The target is the Rho-binding antiterminator of Shewanella: MQSYTPINCDHHDYIELACVRGYPLIIILTDGSEVRGRALTTETRADHSEWLVVKTAVHQRSIRLDSIAKISTDIEGASFSSINLK

The starting binder is a 121-residue nanobody: QVQLVESGGGLVQAGGSLRLSCAASGFTDRLTSMAWYRQAPGKEREWVAAIYIRNGETRYADSVKGRFTISRDNAKNTVYLQMNSLKPEDTAVYYCNVTLLDPDGDFHDYWGQGTQVTVSA

The site is mostly strand. The target's Pro24, Leu25, Ile26 and Ile28 offer nonpolar surface, alongside the charges of Glu34, Arg36, Arg38 and Lys70 and a loop carrying Asp74 and Ile75. Numbering is sequential along each chain and follows no antibody scheme. Mutated residues are always the binder's, and the partners they touch are the target's. All structures and binding effects here are computed, not measured.

The first mutant has tyrosine in place of Ser33, which hydrogen-bonds to target Arg36, and glutamate in place of Arg59, which lies against Ile28 and bonds to the Gly32 backbone. The predicted call is worse. No reliable pose emerges, but glutamate cannot donate a hydrogen bond as arginine does, which may contribute.

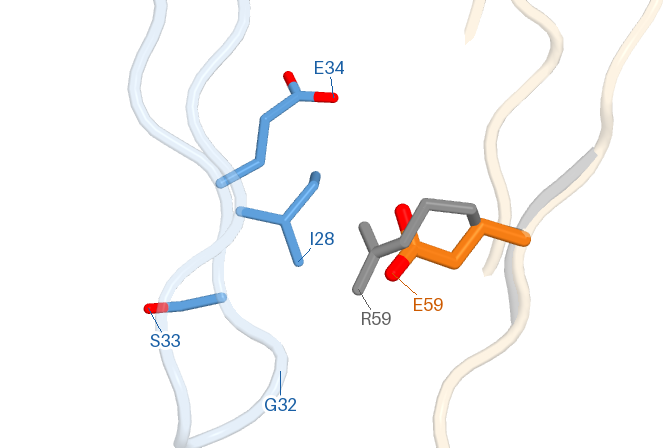
Glutamate for Arg59, overlaid on the reference pose near target Ile28 and Gly32, with the old side chain gray, the new orange and the target blue. The close-ups each come from a single predicted structure, whose polar contacts are dashed; only those that persist from model to model count as bonds in the text.

Asparagine now replaces that same Arg59, and phenylalanine replaces Asp109, which grazes target Ala57. Predicted binding deteriorates, and the placement is uncertain. Asparagine may be too short to reach both Ile28 and Gly32.

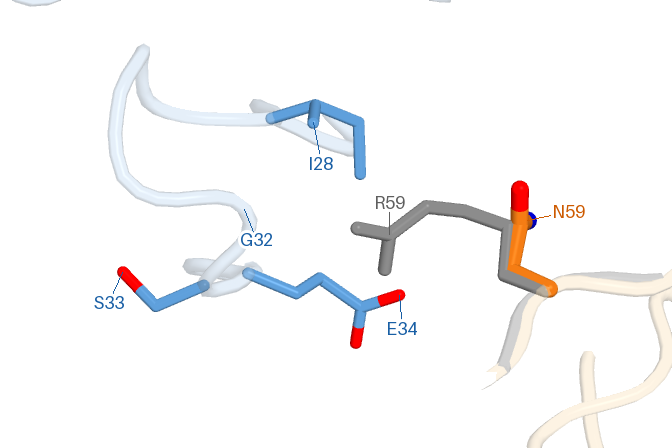
Asparagine for Arg59, overlaid near target Ile28 and Gly32.

Four mutations come together: histidine for Arg30, which pairs with target Asp74; asparagine for Tyr52, which contacts Ile26, Glu34 and Arg36; alanine for Asp104, at the fringe of Arg38; and tryptophan for Phe107, which covers Pro24, Leu25, Arg36 and Gly37. The computed effect is a reduction in binding. Without a dependable structure, no single cause stands out.

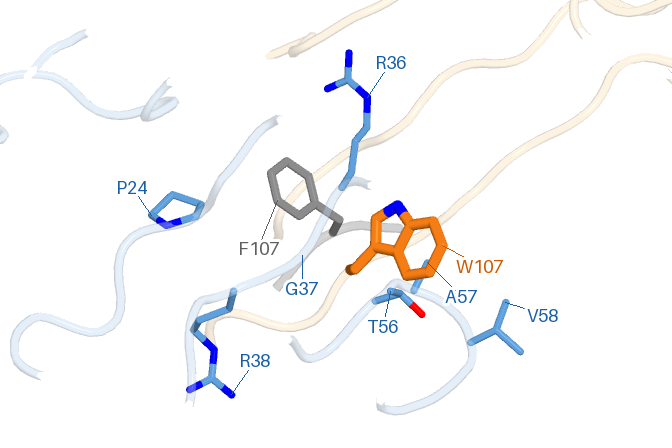
Tryptophan for Phe107, overlaid near target Pro24, Arg36 and Gly37.

Tryptophan in place of Phe107 is next paired with glutamate in place of Asp106, the salt-bridge partner of target Arg38 and Lys55. This is predicted to leave a poorer binder, with no settled pose. Charge is conserved, so the larger side chains may simply fit less well.

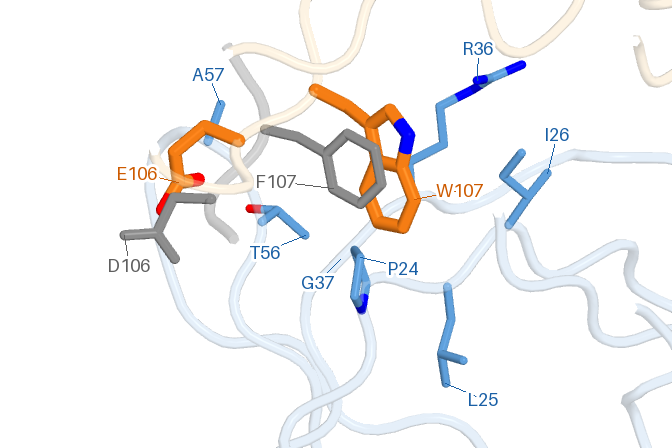
Tryptophan for Phe107 and glutamate for Asp106, with target Pro24, Ile26 and Arg36.

Tyrosine takes the place of Phe107, and isoleucine that of Thr99, both of which rest on target Arg36. In modelled binding, this is a step backward. The geometry is unresolved, though either the added hydroxyl or the extra bulk could crowd the arginine.

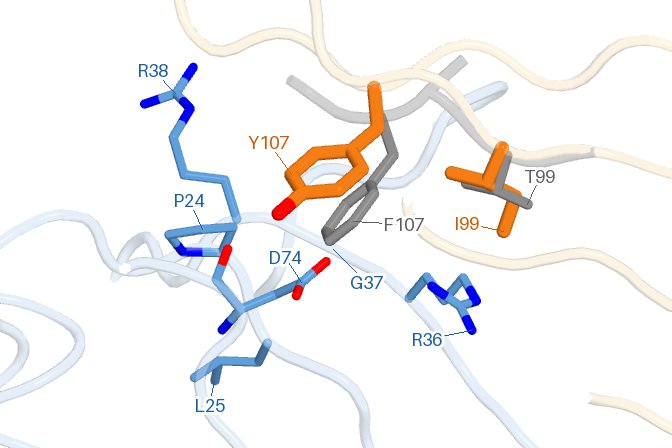
Tyrosine for Phe107 and isoleucine for Thr99, overlaid near target Pro24 and Arg36.

Serine replaces Arg54, which hydrogen-bonds to the backbone of target Ile75, and tyrosine replaces Gly105, which only brushes Pro24 and Arg38. The prediction comes out better, and this mutant succeeds the starting design as the reference. Ser54 touches and hydrogen-bonds to target Asp74, while the binder's Thr32 loses its contact there. Tyr105 lies on Pro24 and Ile75, plausibly covering nonpolar surface that glycine leaves bare, although either mutation could supply the gain.

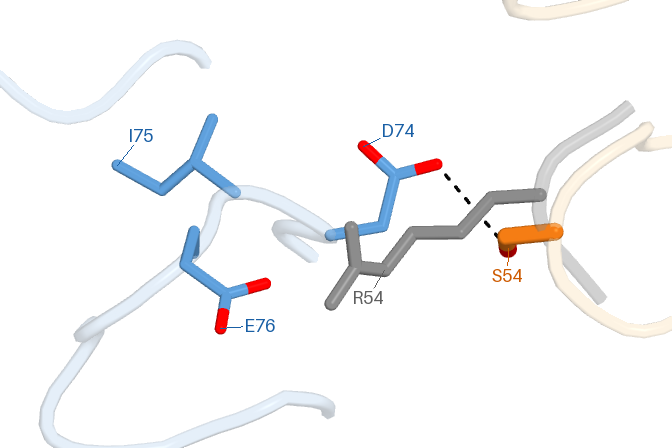
Serine for Arg54, with target Asp74, Ile75 and Glu76.

Next come arginine in place of Ser33 and alanine in place of Thr99, two positions contacting target Arg36. Predicted binding improves greatly, and both mutations are carried forward. Arg33 forms a salt bridge with Glu34 and lies against both it and Arg36, despite the latter's like charge. Ala99 still touches Arg36, the binder's Asp109 gains a salt bridge to it, and Thr32 regains Asp74. The two new ion pairs probably outweigh the repulsion, and alanine may make room for them, but the mutations are not tested separately.

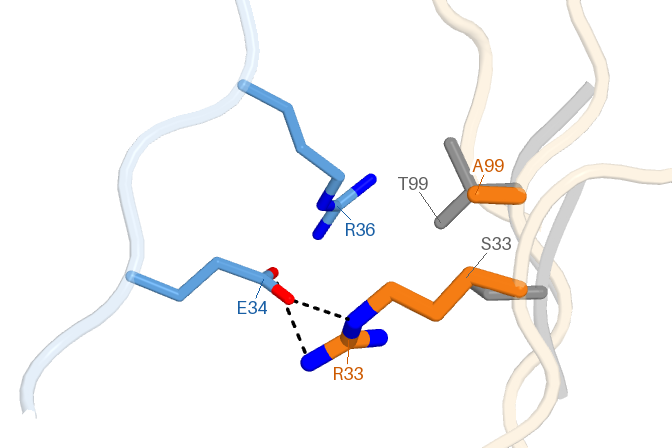
Arginine for Ser33 and alanine for Thr99, with target Glu34 and Arg36.

On this background, leucine replaces Arg30 at target Asp74, phenylalanine replaces Tyr52 at Ile26 and Glu34, isoleucine replaces Leu101 at Pro24, and glutamate replaces Asp109 at Arg36. The expected effect is a large reduction in binding, with no credible pose. Three of the changes look conservative, but the mutant lacks both the charge that meets Asp74 and the hydroxyl available to Glu34, which may explain the loss.

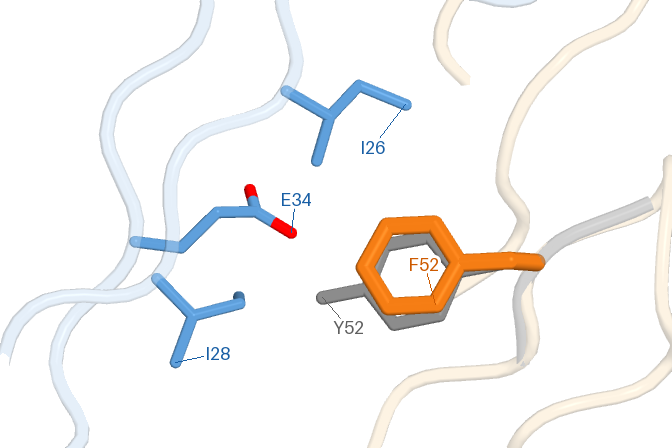
Phenylalanine for Tyr52, overlaid near target Ile26, Ile28 and Glu34.

Glutamine goes in place of both Arg33 and Glu57, which pair with target Glu34 and Lys70 respectively. Against the reference, this is predicted to give a far poorer binder that cannot be placed reliably. Glutamine remains polar but forms no salt bridge, suggesting that charge itself matters at one or both positions.

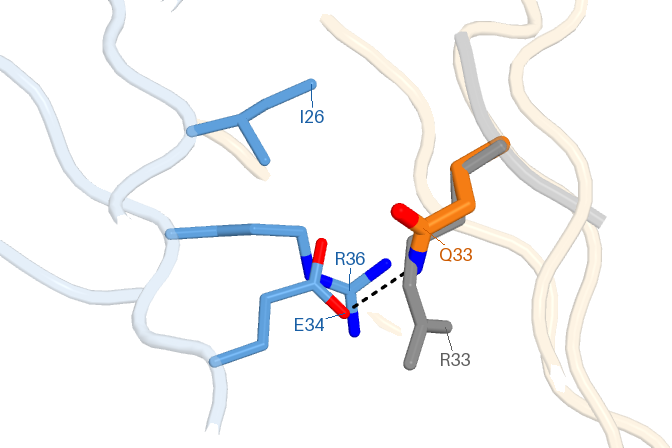
Glutamine for Arg33, with target Ile26, Glu34 and Arg36.

Glycine replaces Thr32, which leans on target Asp74, and serine replaces Asp106, which pairs with Arg38. In computed binding, this is a long step backward. The pose is uncertain, but lost packing, a looser CDR1 and the missing salt bridge are all plausible costs.

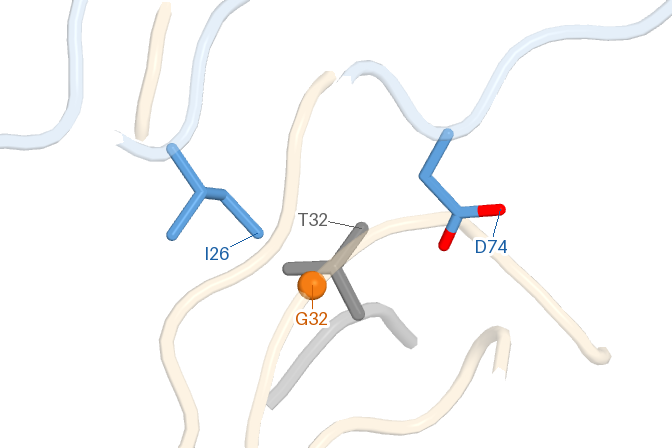
Glycine for Thr32, overlaid near target Ile26 and Asp74.

Another mutant puts phenylalanine in place of Arg30, Tyr52 and Asp109, the polar partners of target Asp74, Glu34 and Arg36, and arginine in place of Tyr105, on Pro24 and Ile75. The predicted call is far worse, without a trustworthy structure. Three polar interactions are presumably lost, and the new arginine may be repelled by target Arg38.

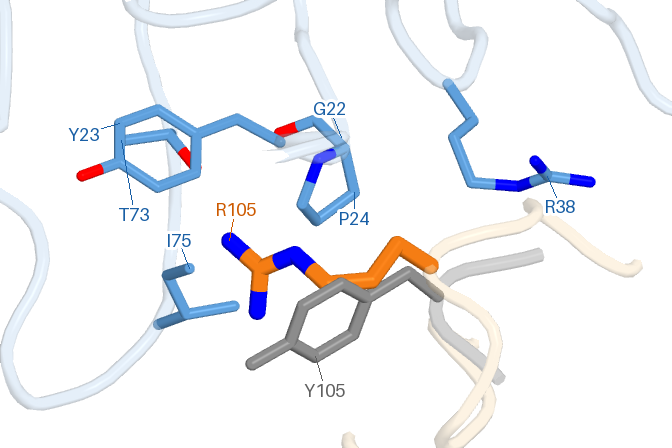
Arginine for Tyr105, overlaid near target Pro24, Arg38 and Ile75.

Tryptophan then replaces Tyr105 at that same patch. With it come tyrosine for Asp29, which has no persistent contact, valine for Thr32, on target Asp74, and glycine for Asp104, which skims Arg38. Modelled binding improves, and all four enter the reference. Trp105 keeps Pro24 and Ile75 and extends to Gly22, Tyr23 and Arg38. The other three positions keep much the same relation to the target, while the binder's Arg33 stops packing against Arg36. The broader indole is the likeliest explanation, though its contribution is not isolated.

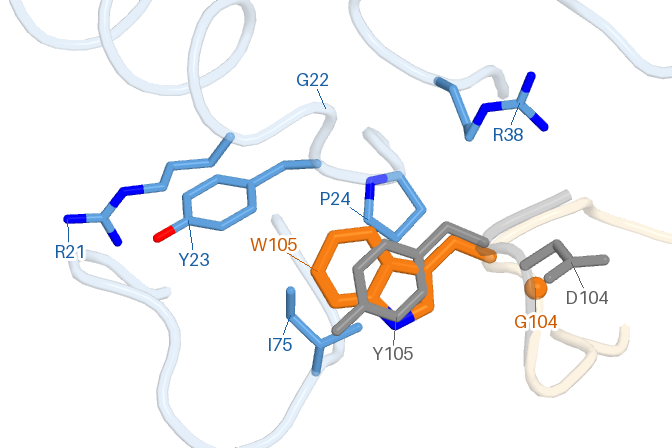
Tryptophan for Tyr105 and glycine for Asp104, with target Gly22, Tyr23, Pro24, Arg38 and Ile75.

Serine replaces Asp106, the partner of target Arg38, and isoleucine replaces Phe107, which now spans Pro24, Leu25, Ile26, Arg36 and Gly37. The predicted effect is a large reduction in binding, and the complex is poorly defined. Serine gives up the charge, and a branched aliphatic side chain probably cannot cover the strands as a flat ring does.

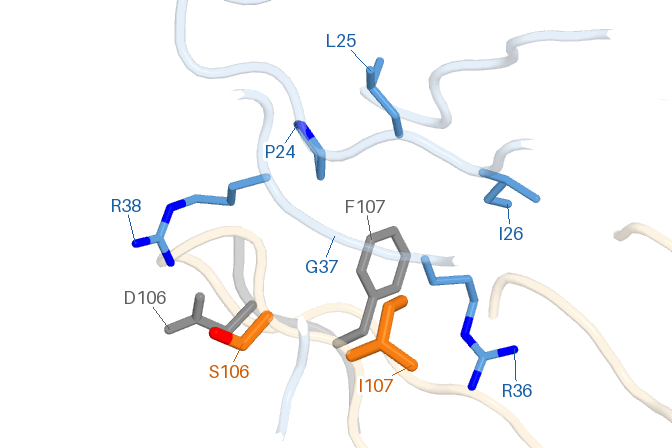
Isoleucine for Phe107 and serine for Asp106, overlaid near target Pro24, Arg36 and Arg38.

Arginine in place of that same Phe107 comes with tyrosine in place of Asp109, the partner of target Arg36. The expected result is a far poorer binder. No firm pose supports an explanation, but adding a positive charge near Arg36 while removing its counter-charge should be unfavorable.

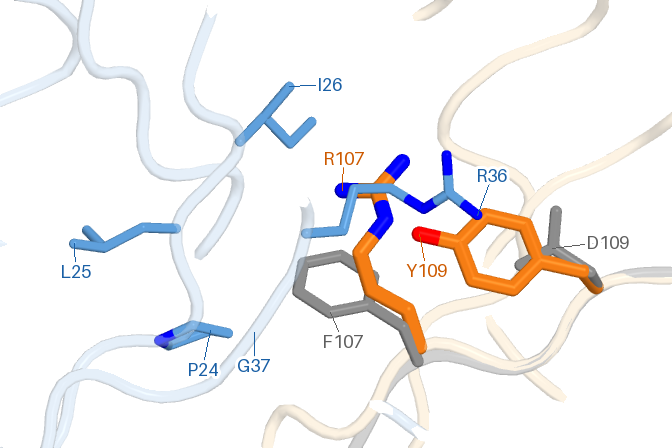
Arginine for Phe107 and tyrosine for Asp109, with target Pro24, Ile26 and Arg36.

In CDR2, valine replaces Tyr52, which sits on target Ile26 and hydrogen-bonds to Glu34, and arginine returns in place of Ser54, by now only grazing Asp74. In predicted binding, this is a step backward. Val52 makes no lasting contact, while Arg54 rests on Asp74 and bonds to the Thr73 backbone. Elsewhere, the binder's Arg33 regains Arg36 and Asp106 regains Lys55, but Trp105 loses Arg38 and Phe107 loses Ile26. The added contacts apparently fail to repay those lost by the aromatic residues.

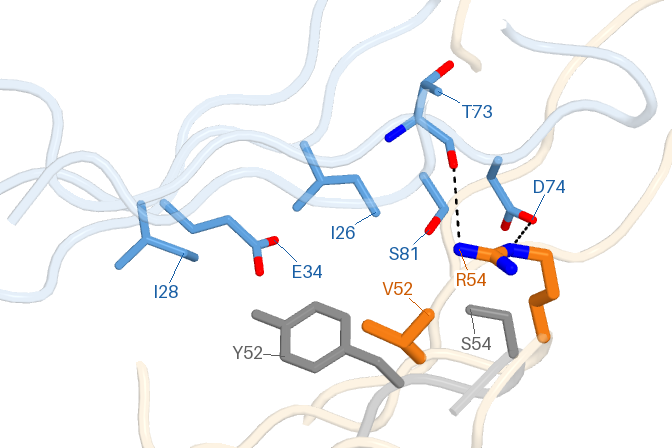
Arginine for Ser54 and valine for Tyr52, with target Ile26, Glu34, Thr73 and Asp74.

Leucine replaces both Ser54 and Gly104, in glancing contact with target Asp74 and Arg38 respectively. Phenylalanine also replaces Leu101, on Pro24, and glycine replaces Asp109, paired with Arg36. The computed call is far worse, with no clear placement. The lost salt bridge, crowding by three larger side chains, or both could be responsible.

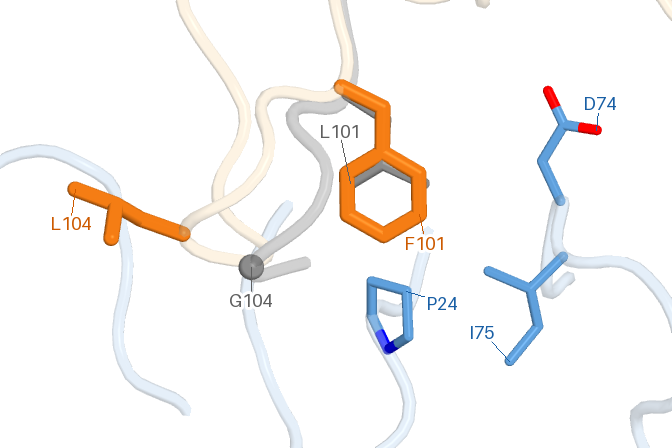
Phenylalanine for Leu101 and leucine for Gly104, overlaid near target Pro24, Asp74 and Ile75.

Glutamine takes the place of Glu57, the partner of target Lys70, and tyrosine that of Trp105, on the patch around Pro24. Predicted binding deteriorates sharply, leaving the pose in doubt. Tyrosine at 105 is tolerated in earlier references, so suspicion falls on the lost salt bridge, although the smaller ring may also cost something.

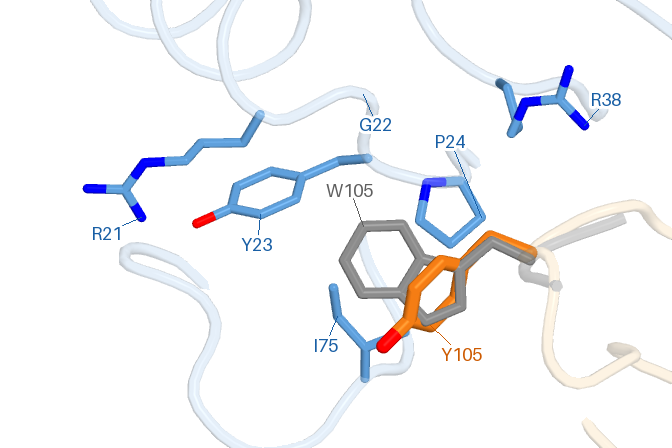
Tyrosine for Trp105, overlaid near target Gly22, Pro24, Arg38 and Ile75.

Tyrosine replaces Arg30 and glycine replaces Ser54, both beside target Asp74, while isoleucine replaces Tyr52 at Ile26 and Glu34, and glutamine replaces Asp109 at Arg36. The modelled effect is a large reduction in binding. The new contacts cannot be read reliably, but giving up two salt bridges and the ring at 52 could account for it.

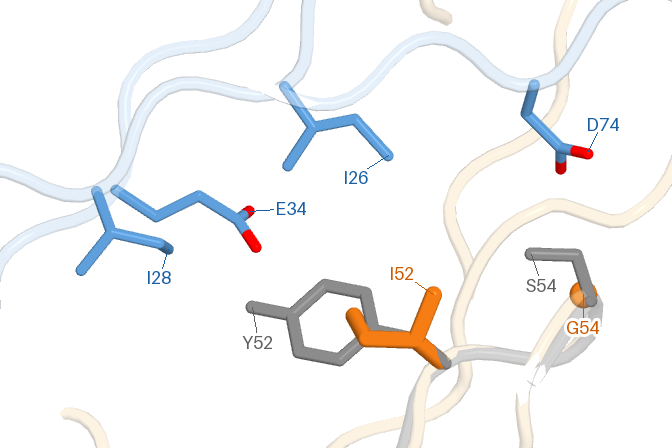
Isoleucine for Tyr52 and glycine for Ser54, overlaid near target Ile26, Glu34 and Asp74.

Tyrosine in place of Arg33, which pairs with target Glu34, is combined with methionine in place of Trp105, which covers Pro24 and its neighbors. This is predicted to leave a far poorer binder, with no convincing pose. Tyrosine cannot keep the ion pair, and flexible methionine probably replaces little of the indole's flat surface.

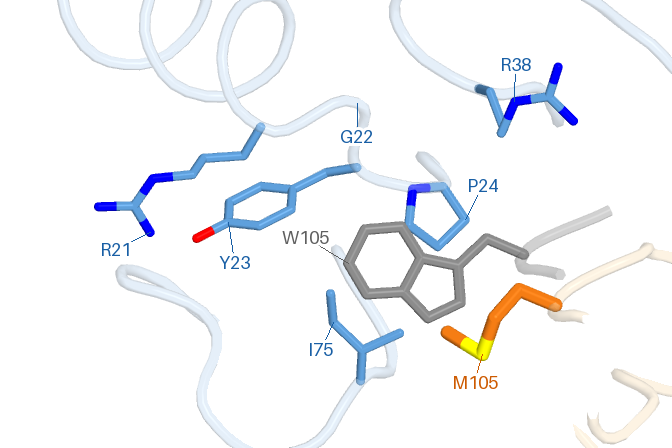
Methionine for Trp105, overlaid near target Tyr23, Pro24, Arg38 and Ile75.

The best design overall carries Tyr29, Val32, Arg33, Ser54, Ala99, Gly104 and Trp105. It is predicted to bind far better than the start, and its interface is modelled with confidence.

Its sequence is: QVQLVESGGGLVQAGGSLRLSCAASGFTYRLVRMAWYRQAPGKEREWVAAIYISNGETRYADSVKGRFTISRDNAKNTVYLQMNSLKPEDTAVYYCNVALLDPGWDFHDYWGQGTQVTVSA

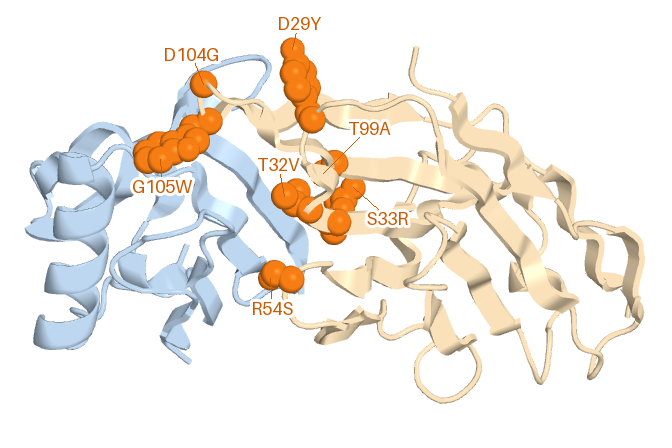
The final complex, with the target pale blue, the binder pale orange and the side chains that differ from the start as orange spheres.

Against this target, the predictions favor aromatic rings on the nonpolar surface, with complementary charges around them. In CDR3, that means tryptophan at 105, phenylalanine at 107 and leucine at 101, all meeting target Pro24. In CDR2, tyrosine at 52 covers Ile26 and bonds to Glu34, and arginine at 59 reaches Ile28 and the Gly32 backbone. Binder arginines at 30 and 33 answer target Asp74 and Glu34, while acidic residues at 57, 106 and 109 answer Lys70, Arg38 and Arg36. Small side chains at 54 and 99 and valine at 32 accompany the gains.

The predictions argue against neutralizing those charges, exchanging the rings for aliphatic or basic side chains, or enlarging Phe107. Because every mutant changes at least two positions, the overall pattern is better supported than the preference at any one residue.